The target is copper-exporting P-type ATPase A from Gammaproteobacteria.

Target sequence: MATIQLALLGLTCGGCVKKVKEALEQVNGVETVLVELDSAEINGTASTEDLIEAIETAGFEAQIK

Starting antibody Fv, numbered sequentially along each chain: VH: EVHLVESGGALVKPGGSLKLSCAASGFDLSKYPMSWVRQTPDKRLEWVATIFGGDDWIYYPDSVKGQFTISRDNAKNTLYLQMSSLKSEDTAMYYCSIAITAAEKYWGQGTSVTVSS VL: DVLMTQTPLSLPVSLGDQASISCKSSQSLVDEYGNMFLEWYLQKPGQSPKLLVYKVSNRASGVPDRFSGSGSGTDFTLKISRVEAEDLGTYYCFQGLYDPFAFGGGTKLEIK

Computed backbone of the complex, before any changes:
Amino acid sequence: MATIQLALLGLTCGGCVKKVKEALEQVNGVETVLVELDSAEINGTASTEDLIEAIETAGFEAQIK
Amino acid sequence: EVHLVESGGALVKPGGSLKLSCAASGFDLSKYPMSWVRQTPDKRLEWVATIFGGDDWIYYPDSVKGQFTISRDNAKNTLYLQMSSLKSEDTAMYYCSIAITAAEKYWGQGTSVTVSS
Amino acid sequence: DVLMTQTPLSLPVSLGDQASISCKSSQSLVDEYGNMFLEWYLQKPGQSPKLLVYKVSNRASGVPDRFSGSGSGTDFTLKISRVEAEDLGTYYCFQGLYDPFAFGGGTKLEIK
């Protein structure tokens, strides 16, 4: 179990937050997700690499905090 | 440095079509949402389209839905707005914009579209 | 559609004055996760708009601390503690929560 903190780039609207949250929730090992306009907090067993990849596939960019 | 340059604005007759371009430099536009926003002669600002990266998620207001098409060519790092069936109320300065973060957003200088008989 | 109402439409000031600009939305701009989708832009004469404030109260990069944003879910205020010449122009609020996204009608800050 780990808490991963990511910085988010490119989120501008309510739809952006929802899309990133949905993408992260589909990653194996994710238990909880909190998505804000400039950051995300993810708890579970998913790797940072898998989380960043999900966000990038959804059309945004993420970086480790 | 992020830089956006719009082009393609012109005087067109009602019912005409026009394609606007927004050339981007200093970043990879495929990773960030980009928008077209217009400013009418009375100085009101109106959002008219947004495209998100990845799977090309696109939003339009009902006022231009079916009339405007936003697209981009990632290889040319260029955003487009295809406008059809133009009306006098589409007369405006058209800006492209990009959001890098919630705190960091950029706009071009705009390109002028006039729809007049 | 969410209505964004700015007051006043024109705000004449002397340099050094405090200025206060109001923006009201017809619906709350707070989403189910607590995010707030109210931004402020300044358009100086002859320029494109530039972001001043995001998330109601957060200053964008490079914005001086004499600008402060505040507000609730529907009532928002931008304050300038001491107006300088570079602050003159038209201020717009913007909501990005509900489709269609919308700007307020603008407030022109100008010298008396």
């Amino acid at each position: 179990m780990a808490t991963i903190q990511l910085a988010l780039l490119g989120l501008t609207c309510g739809g952006c937050v929802k899309k990133v949250k949905e993408a992260l929730e589909q990653v194996n090992g994710v238990e909880t997700v909190l998505v804000e306009l400039d950051s995300a907090e993810i708890n579970g067993t998913a790797s940072t690499e898998d989380l960043i990849e999900a966000i990038e596939t959804a059309g945004f960019e993420a970086q480790i905090k | 440095e992020v830089h956006l340059v719009e082009s393609g604005g012109a005087l067109v007759k009602p019912g005409g079509s026009l394609k606007l371009s927004c050339a981007a430099s200093g970043f990879d536009l495929s990773k960030y949402p980009m928008s077209w926003v217009r400013q009418t002669p009375d100085k009101r600002l109106e959002w008219v389209a947004t495209i998100f990266g990845g799977d090309d998620w696109i939003y339009y207001p009902d006022s231009v839905k079916g009339q405007f098409t936003i697209s981009r060519d990632n290889a040319k790092n260029t955003l487009y707005l295809q406008m059809s069936s133009l009306k006098s109320e589409d007369t405006a300065m058209y800006y492209c914009s990009i959001a890098i973060t919630a705190a960091e957003k950029y706009w071009g200088q705009g390109t002028s579209v006039t729809v007049s008989s | 559609d969410v209505l964004m109402t700015q007051t006043p439409l024109s705000l004449p000031v002397s340099l050094g004055d405090q200025a206060s600009i109001s923006c009201k939305s017809s619906q709350s701009l707070v989403d189910e996760y607590g995010n707030m989708f109210l931004e402020w832009y300044l358009q100086k004469p002859g320029q494109s708009p530039k972001l001043l404030v995001y998330k109601v109260s957060n200053r964008a990069s490079g914005v001086p601390d004499r600008f402060s944003g505040s507000g609730s879910g529907t009532d928002f205020t931008l304050k300038i503690s001491r107006v300088e010449a570079e602050d003159l122009g038209t201020y717009y609020c913007f909501q990005g929560l509900y489709d269609p996204f919308a700007f307020g009608g603008g407030t022109k800050l100008e010298i008396k």

All structures and outcomes here are computed predictions, and no binding has been measured.

## Mutant 1

The edit is heavy-chain phenylalanine 52 to tyrosine, in CDR-H2, where the ring rests against target Cys13, Cys16 and Phe60. It is predicted to be neutral, so the starting design remains the incumbent. Tyrosine keeps the same partners, and its hydroxyl appears to add nothing useful.

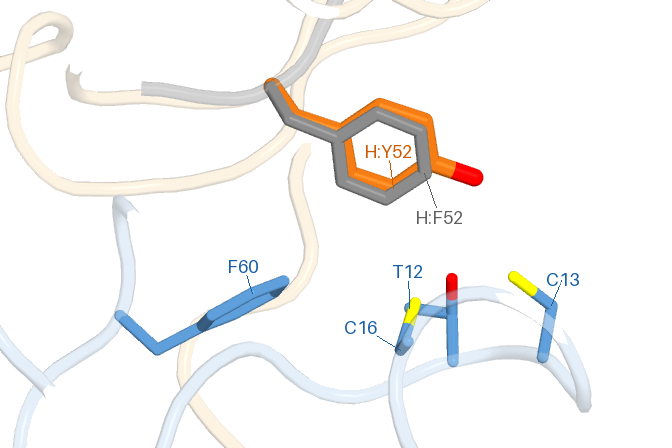
Heavy-chain phenylalanine 52 (gray) to tyrosine (orange), with target Thr12, Cys13, Cys16 and Phe60 (blue). Dashes in these pictures mark polar contacts in a single prediction; the description keeps to bonds found in a majority of the models.

## Mutant 2

CDR-L3 takes two edits: light-chain glycine 96 to asparagine and leucine 97 to lysine. The glycine shares a backbone hydrogen bond with target Gly14, which the leucine only grazes. The mutant is a better predicted binder and becomes the incumbent.

Asn96 keeps that bond, adds one to the backbone of target Thr12 and contacts target Cys13, while Lys97 stays peripheral. The new contacts may explain the gain, but neither edit is tested alone.

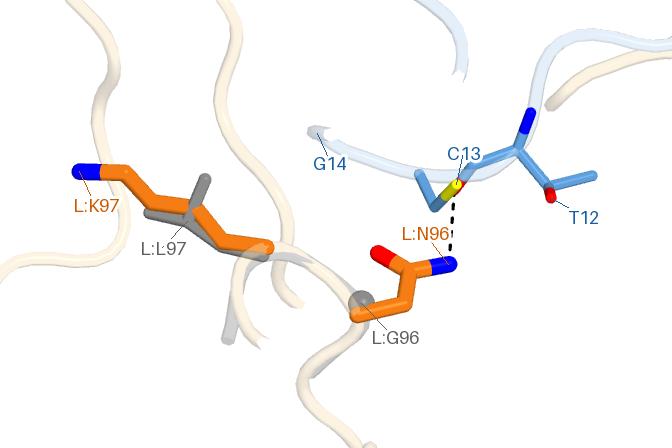
Light-chain glycine 96 to asparagine and leucine 97 to lysine, with target Thr12, Cys13 and Gly14.

## Mutant 3

This mutant changes light-chain phenylalanine 37 to histidine and asparagine 96 to proline. The CDR-L1 phenylalanine covers target Cys13, Gly14, Val17 and Leu37, and the asparagine holds target Thr12 through Gly14. The pair is predicted to be strongly deleterious and is dropped.

The antibody can no longer be placed reliably. Proline lacks a backbone NH and histidine is more polar than phenylalanine, so either could be responsible.

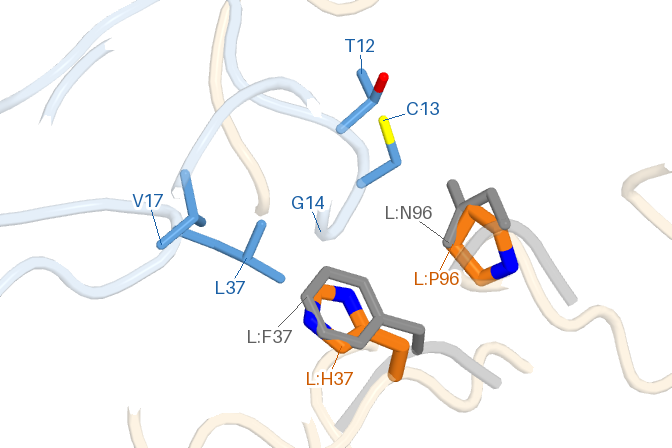
Light-chain phenylalanine 37 to histidine and asparagine 96 to proline, with target Thr12 through Gly14, Val17 and Leu37.

## Mutant 4

In CDR-H3, heavy-chain alanine 102 to proline alters a residue touching target Leu37. The result is a better predicted binder, and the edit is kept. Proline reaches target Asp38 as well, and its ring may steady the loop. Elsewhere, heavy-chain Pro33 gains target Thr12, while heavy-chain Thr101 loses target Leu9.

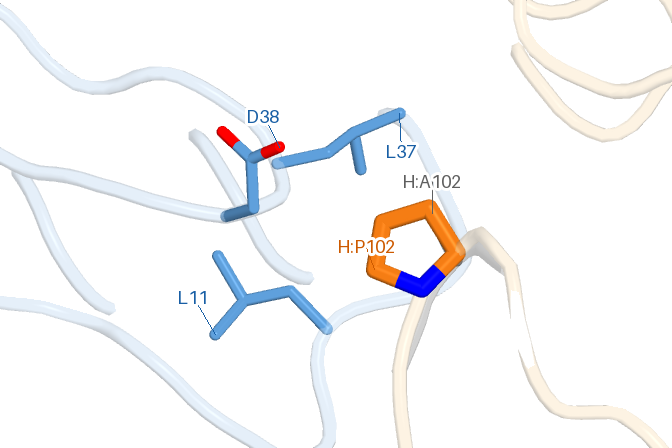
Heavy-chain alanine 102 to proline, with target Leu11, Leu37 and Asp38.

## Mutant 5

Heavy-chain isoleucine 100 to leucine accompanies light-chain phenylalanine 37 to asparagine. The CDR-H3 isoleucine bonds backbone to backbone with target Gly10, and the phenylalanine covers the patch around target Val17 and Leu37. This is a far poorer predicted binder, so the incumbent stands.

No dependable binding geometry emerges. Mutant 3 also removes the phenylalanine, which suggests that its nonpolar ring matters, though both mutants carry a second edit.

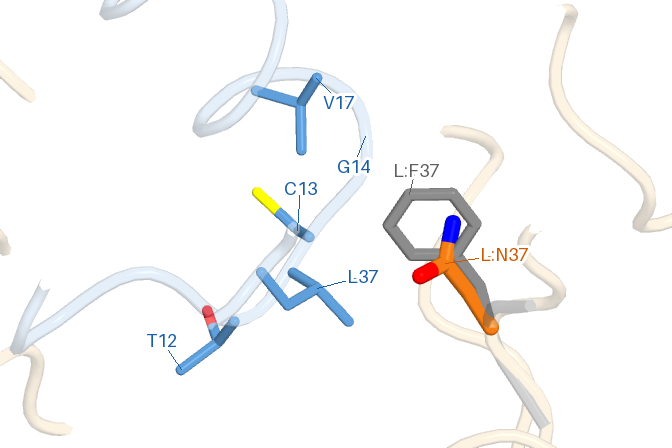
Light-chain phenylalanine 37 to asparagine, overlaid on the incumbent's pose, with target Cys13, Gly14, Val17 and Leu37.

## Mutant 6

Light-chain aspartate 31 to glycine changes a CDR-L1 residue that just brushes target Val17. The edit is predicted to be highly deleterious and is discarded. The modelled complex becomes uncertain, which so faint a contact does not explain. Aspartate may help shape the loop.

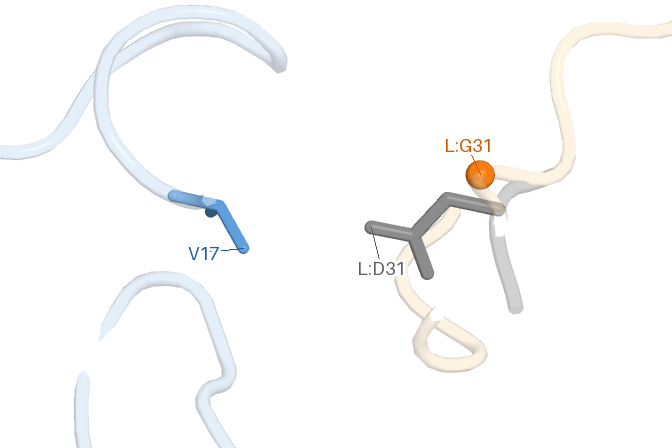
Light-chain aspartate 31 to glycine, with target Val17.

## Mutant 7

Heavy-chain proline 102 to glycine replaces the ring lying against target Leu37 and Asp38. The mutant is a poorer predicted binder, and proline stays. Glycine makes no consistent contact, and heavy-chain Pro33 and Ala99 both lose target Thr12. Together with mutant 4, this suggests that the position benefits from compact bulk and a restrained backbone.

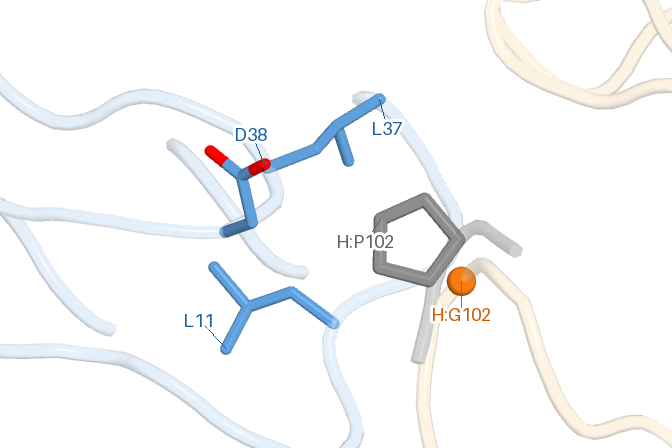
Heavy-chain proline 102 to glycine, with target Leu11, Leu37 and Asp38.

## Mutant 8

Next is heavy-chain phenylalanine 52 to valine. In the incumbent, the ring touches target Cys13 and Cys16. The edit is predicted to be beneficial and is carried forward.

Valine retains only target Cys16. Heavy-chain Trp57 trades its contacts with target Gly15 and Cys16 for a hydrogen bond to the backbone of target Ala58, and heavy-chain Tyr32 loses its bond to target Glu61. A smaller side chain may let the tryptophan settle in a way that neither phenylalanine nor tyrosine allows.

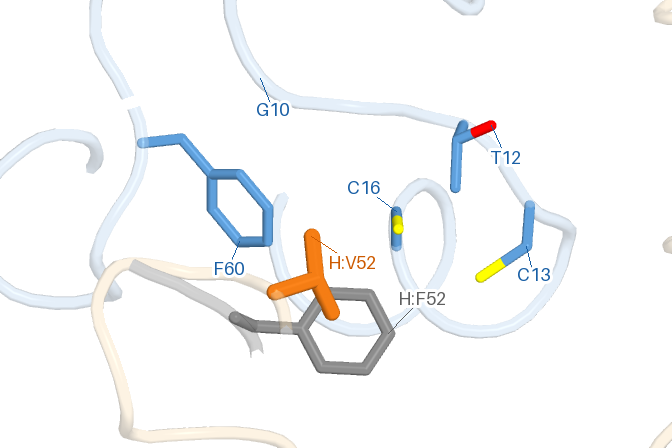
Heavy-chain phenylalanine 52 to valine, with target Cys13, Cys16 and Phe60.

## Mutant 9

Heavy-chain tryptophan 57 to aspartate replaces the CDR-H2 residue that meets target Lys19 and Phe60 and bonds to target Ala58. A much poorer predicted binder results, and it is set aside. Aspartate forms a salt bridge with the lysine but loses the other partners. The charge pair apparently cannot substitute for a broad aromatic surface and a hydrogen-bond donor.

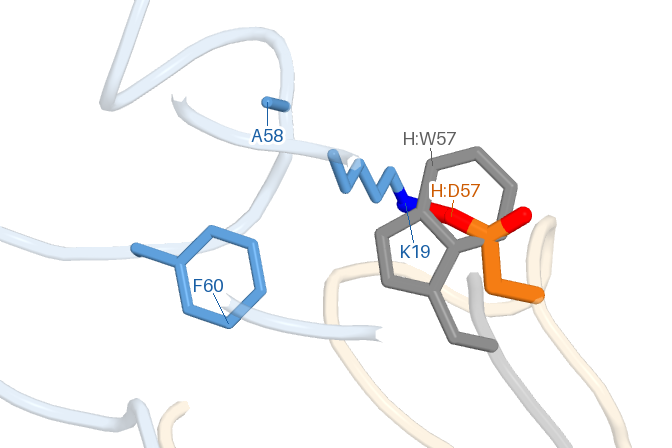
Heavy-chain tryptophan 57 to aspartate, with target Lys19, Ala58 and Phe60.

## Mutant 10

Heavy-chain glycine 54 to arginine falls where CDR-H2 shares a backbone hydrogen bond with target Gly59. It is predicted to be deleterious and is not kept. Arginine preserves that bond and adds one to the backbone of target Glu56, but heavy-chain Trp57 loses its bond to target Ala58. The extra bulk may shift the loop.

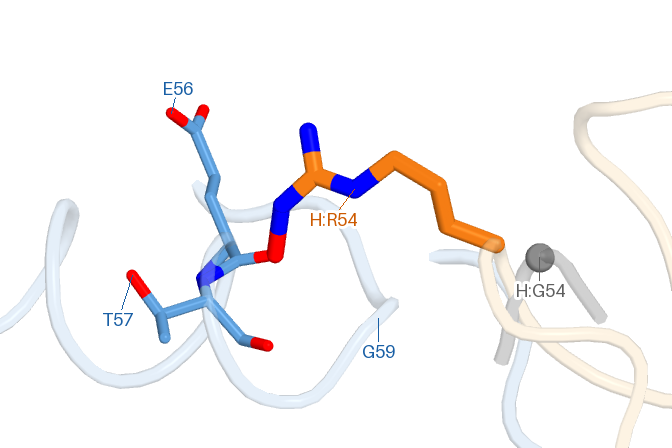
Heavy-chain glycine 54 to arginine, with target Glu56, Thr57 and Gly59.

## Mutant 11

The edit is light-chain tyrosine 33 to valine, in CDR-L1, where the tyrosine spans target Val17, Lys21, Leu34 and Val35. The mutant is a far poorer predicted binder, leaving the incumbent in place. Only the contact with target Leu34 survives, probably because valine is too short to cover this largely nonpolar surface.

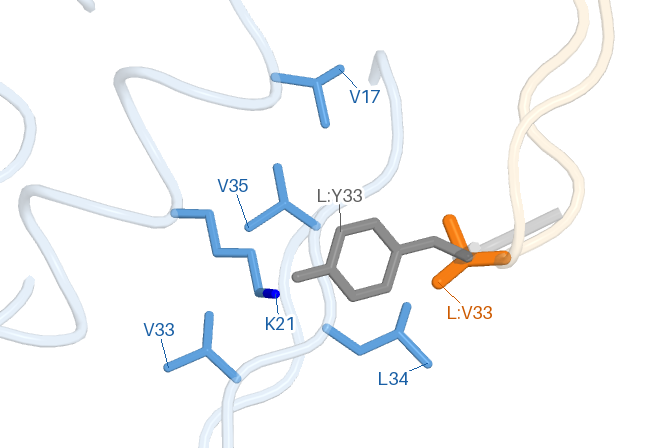
Light-chain tyrosine 33 to valine, with target Val17, Lys21, Leu34 and Val35.

## Mutant 12

Heavy-chain aspartate 56 to glutamine comes with heavy-chain alanine 103 to glycine. The CDR-H2 aspartate skims target Thr57, Ala58 and Gly59, while the CDR-H3 alanine has no regular target partner. Together the edits are predicted to be beneficial, and both enter the incumbent.

Gln56 bonds to the backbone of target Thr57 and rests against target Ala58, while Gly103 makes no lasting contact. Glutamine's longer reach and donor amide plausibly help, but the two edits' effects cannot be separated.

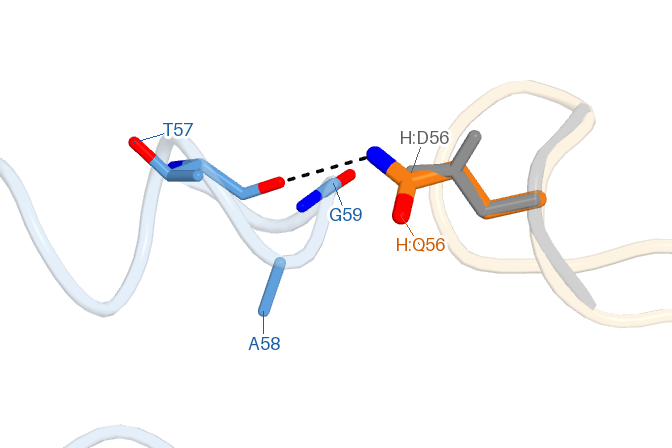
Heavy-chain aspartate 56 to glutamine, with target Thr57, Ala58 and Gly59.

## Mutant 13

Light-chain aspartate 31 to tryptophan revisits the glancing contact with target Val17. This is a poorer predicted binder, so aspartate remains. Tryptophan lies against that valine, while light-chain Tyr33 loses target Val17, Lys21 and Val35. Since glycine also fares badly here, aspartate may serve mainly to support the loop that presents the tyrosine.

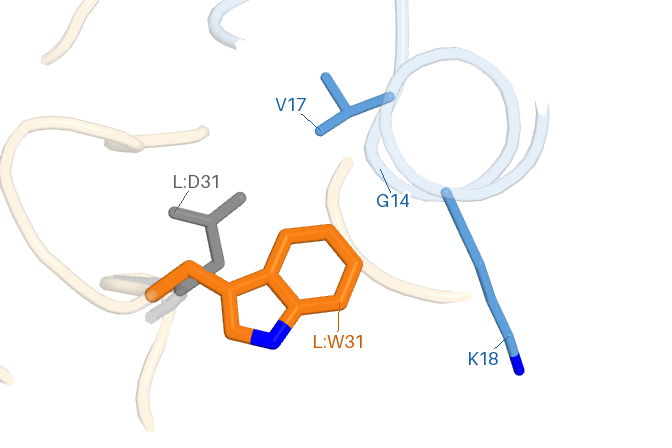
Light-chain aspartate 31 to tryptophan, with target Gly14, Val17 and Lys18.

## Mutant 14

This mutant combines heavy-chain glycine 53 to proline and tryptophan 57 to aspartate. The CDR-H2 glycine lightly touches target Ala58 through Phe60, and the tryptophan engages target Lys19, Ala58 and Phe60. The combination is predicted to be strongly deleterious and is dropped.

Proline meets target Gly10 and aspartate again pairs with target Lys19, but heavy-chain Lys31, Val52 and Gly54 lose interactions with target Glu61, Cys16 and Gly59, respectively. The tryptophan edit alone is very costly, so proline's share is unclear.

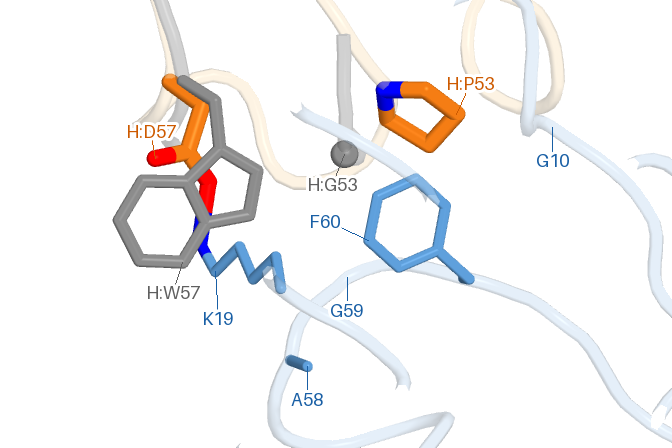
Heavy-chain glycine 53 to proline and tryptophan 57 to aspartate, with target Gly10, Lys19 and Ala58 through Phe60.

## Mutant 15

Heavy-chain proline 33 to leucine joins heavy-chain glycine 53 to proline. The CDR-H1 proline sits against target Gly10 and Thr12, and the glycine skirts target Ala58 through Phe60. The mutant is a much poorer predicted binder, and neither edit is kept.

Leu33 contacts target Cys13 instead, and Pro53 meets target Phe60. Heavy-chain Val52 loses target Cys16, and heavy-chain Gly54 and Gln56 lose their hydrogen bonds. Similar losses in mutant 14 suggest that Pro53 distorts CDR-H2, though it is never tested alone.

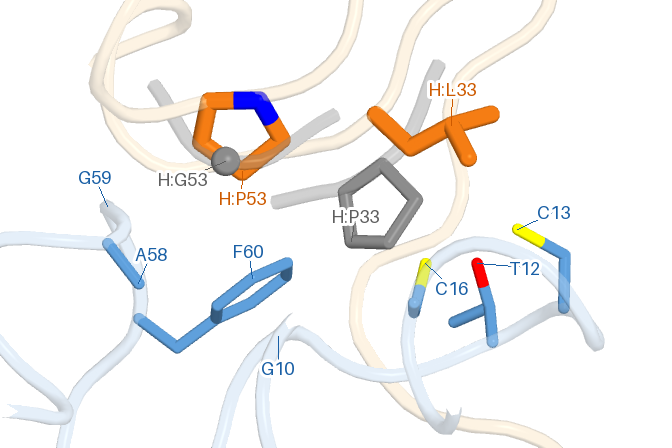
Heavy-chain proline 33 to leucine and glycine 53 to proline, with target Gly10, Thr12, Cys13 and Phe60.

## What the predictions favor

The best design is mutant 12, a far better predicted binder than the start, with a confidently modelled interface. It carries heavy-chain Val52, Gln56, Pro102 and Gly103, and light-chain Asn96 and Lys97.

Final sequence: VH: EVHLVESGGALVKPGGSLKLSCAASGFDLSKYPMSWVRQTPDKRLEWVATIVGGDQWIYYPDSVKGQFTISRDNAKNTLYLQMSSLKSEDTAMYYCSIAITPGEKYWGQGTSVTVSS VL: DVLMTQTPLSLPVSLGDQASISCKSSQSLVDEYGNMFLEWYLQKPGQSPKLLVYKVSNRASGVPDRFSGSGSGTDFTLKISRVEAEDLGTYYCFQNKYDPFAFGGGTKLEIK

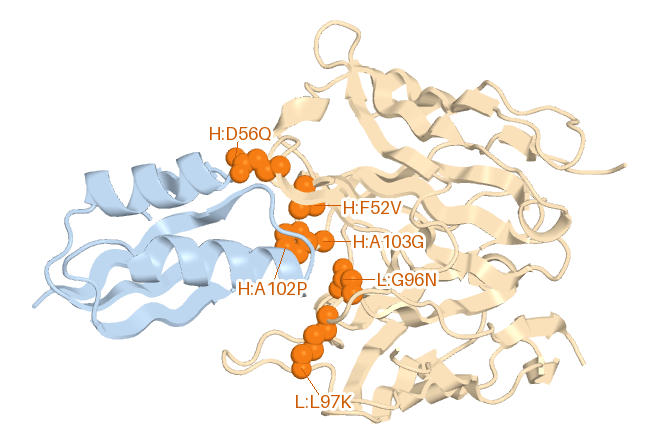
The final complex, with the target pale blue, the binder pale orange and the edited side chains as orange spheres.

The predictions favor large aromatics at heavy-chain 57, against target Lys19 and Phe60, and at light-chain 33 and probably 37, around target Val17. They prefer compact nonpolar residues at two heavy-chain sites: valine at 52, beside target Cys16, and proline at 102, beside target Leu37. Amides that bond to the target backbone appear to suit light-chain 96 and heavy-chain 56, although each arrives with another edit.

The models argue against trading these aromatics for small residues, even to gain a salt bridge. They also disfavor edits likely to disturb loop shape: replacing light-chain Asp31, adding bulk at heavy-chain 54, putting glycine at heavy-chain 102 and, less certainly, putting proline at heavy-chain 53 or light-chain 96.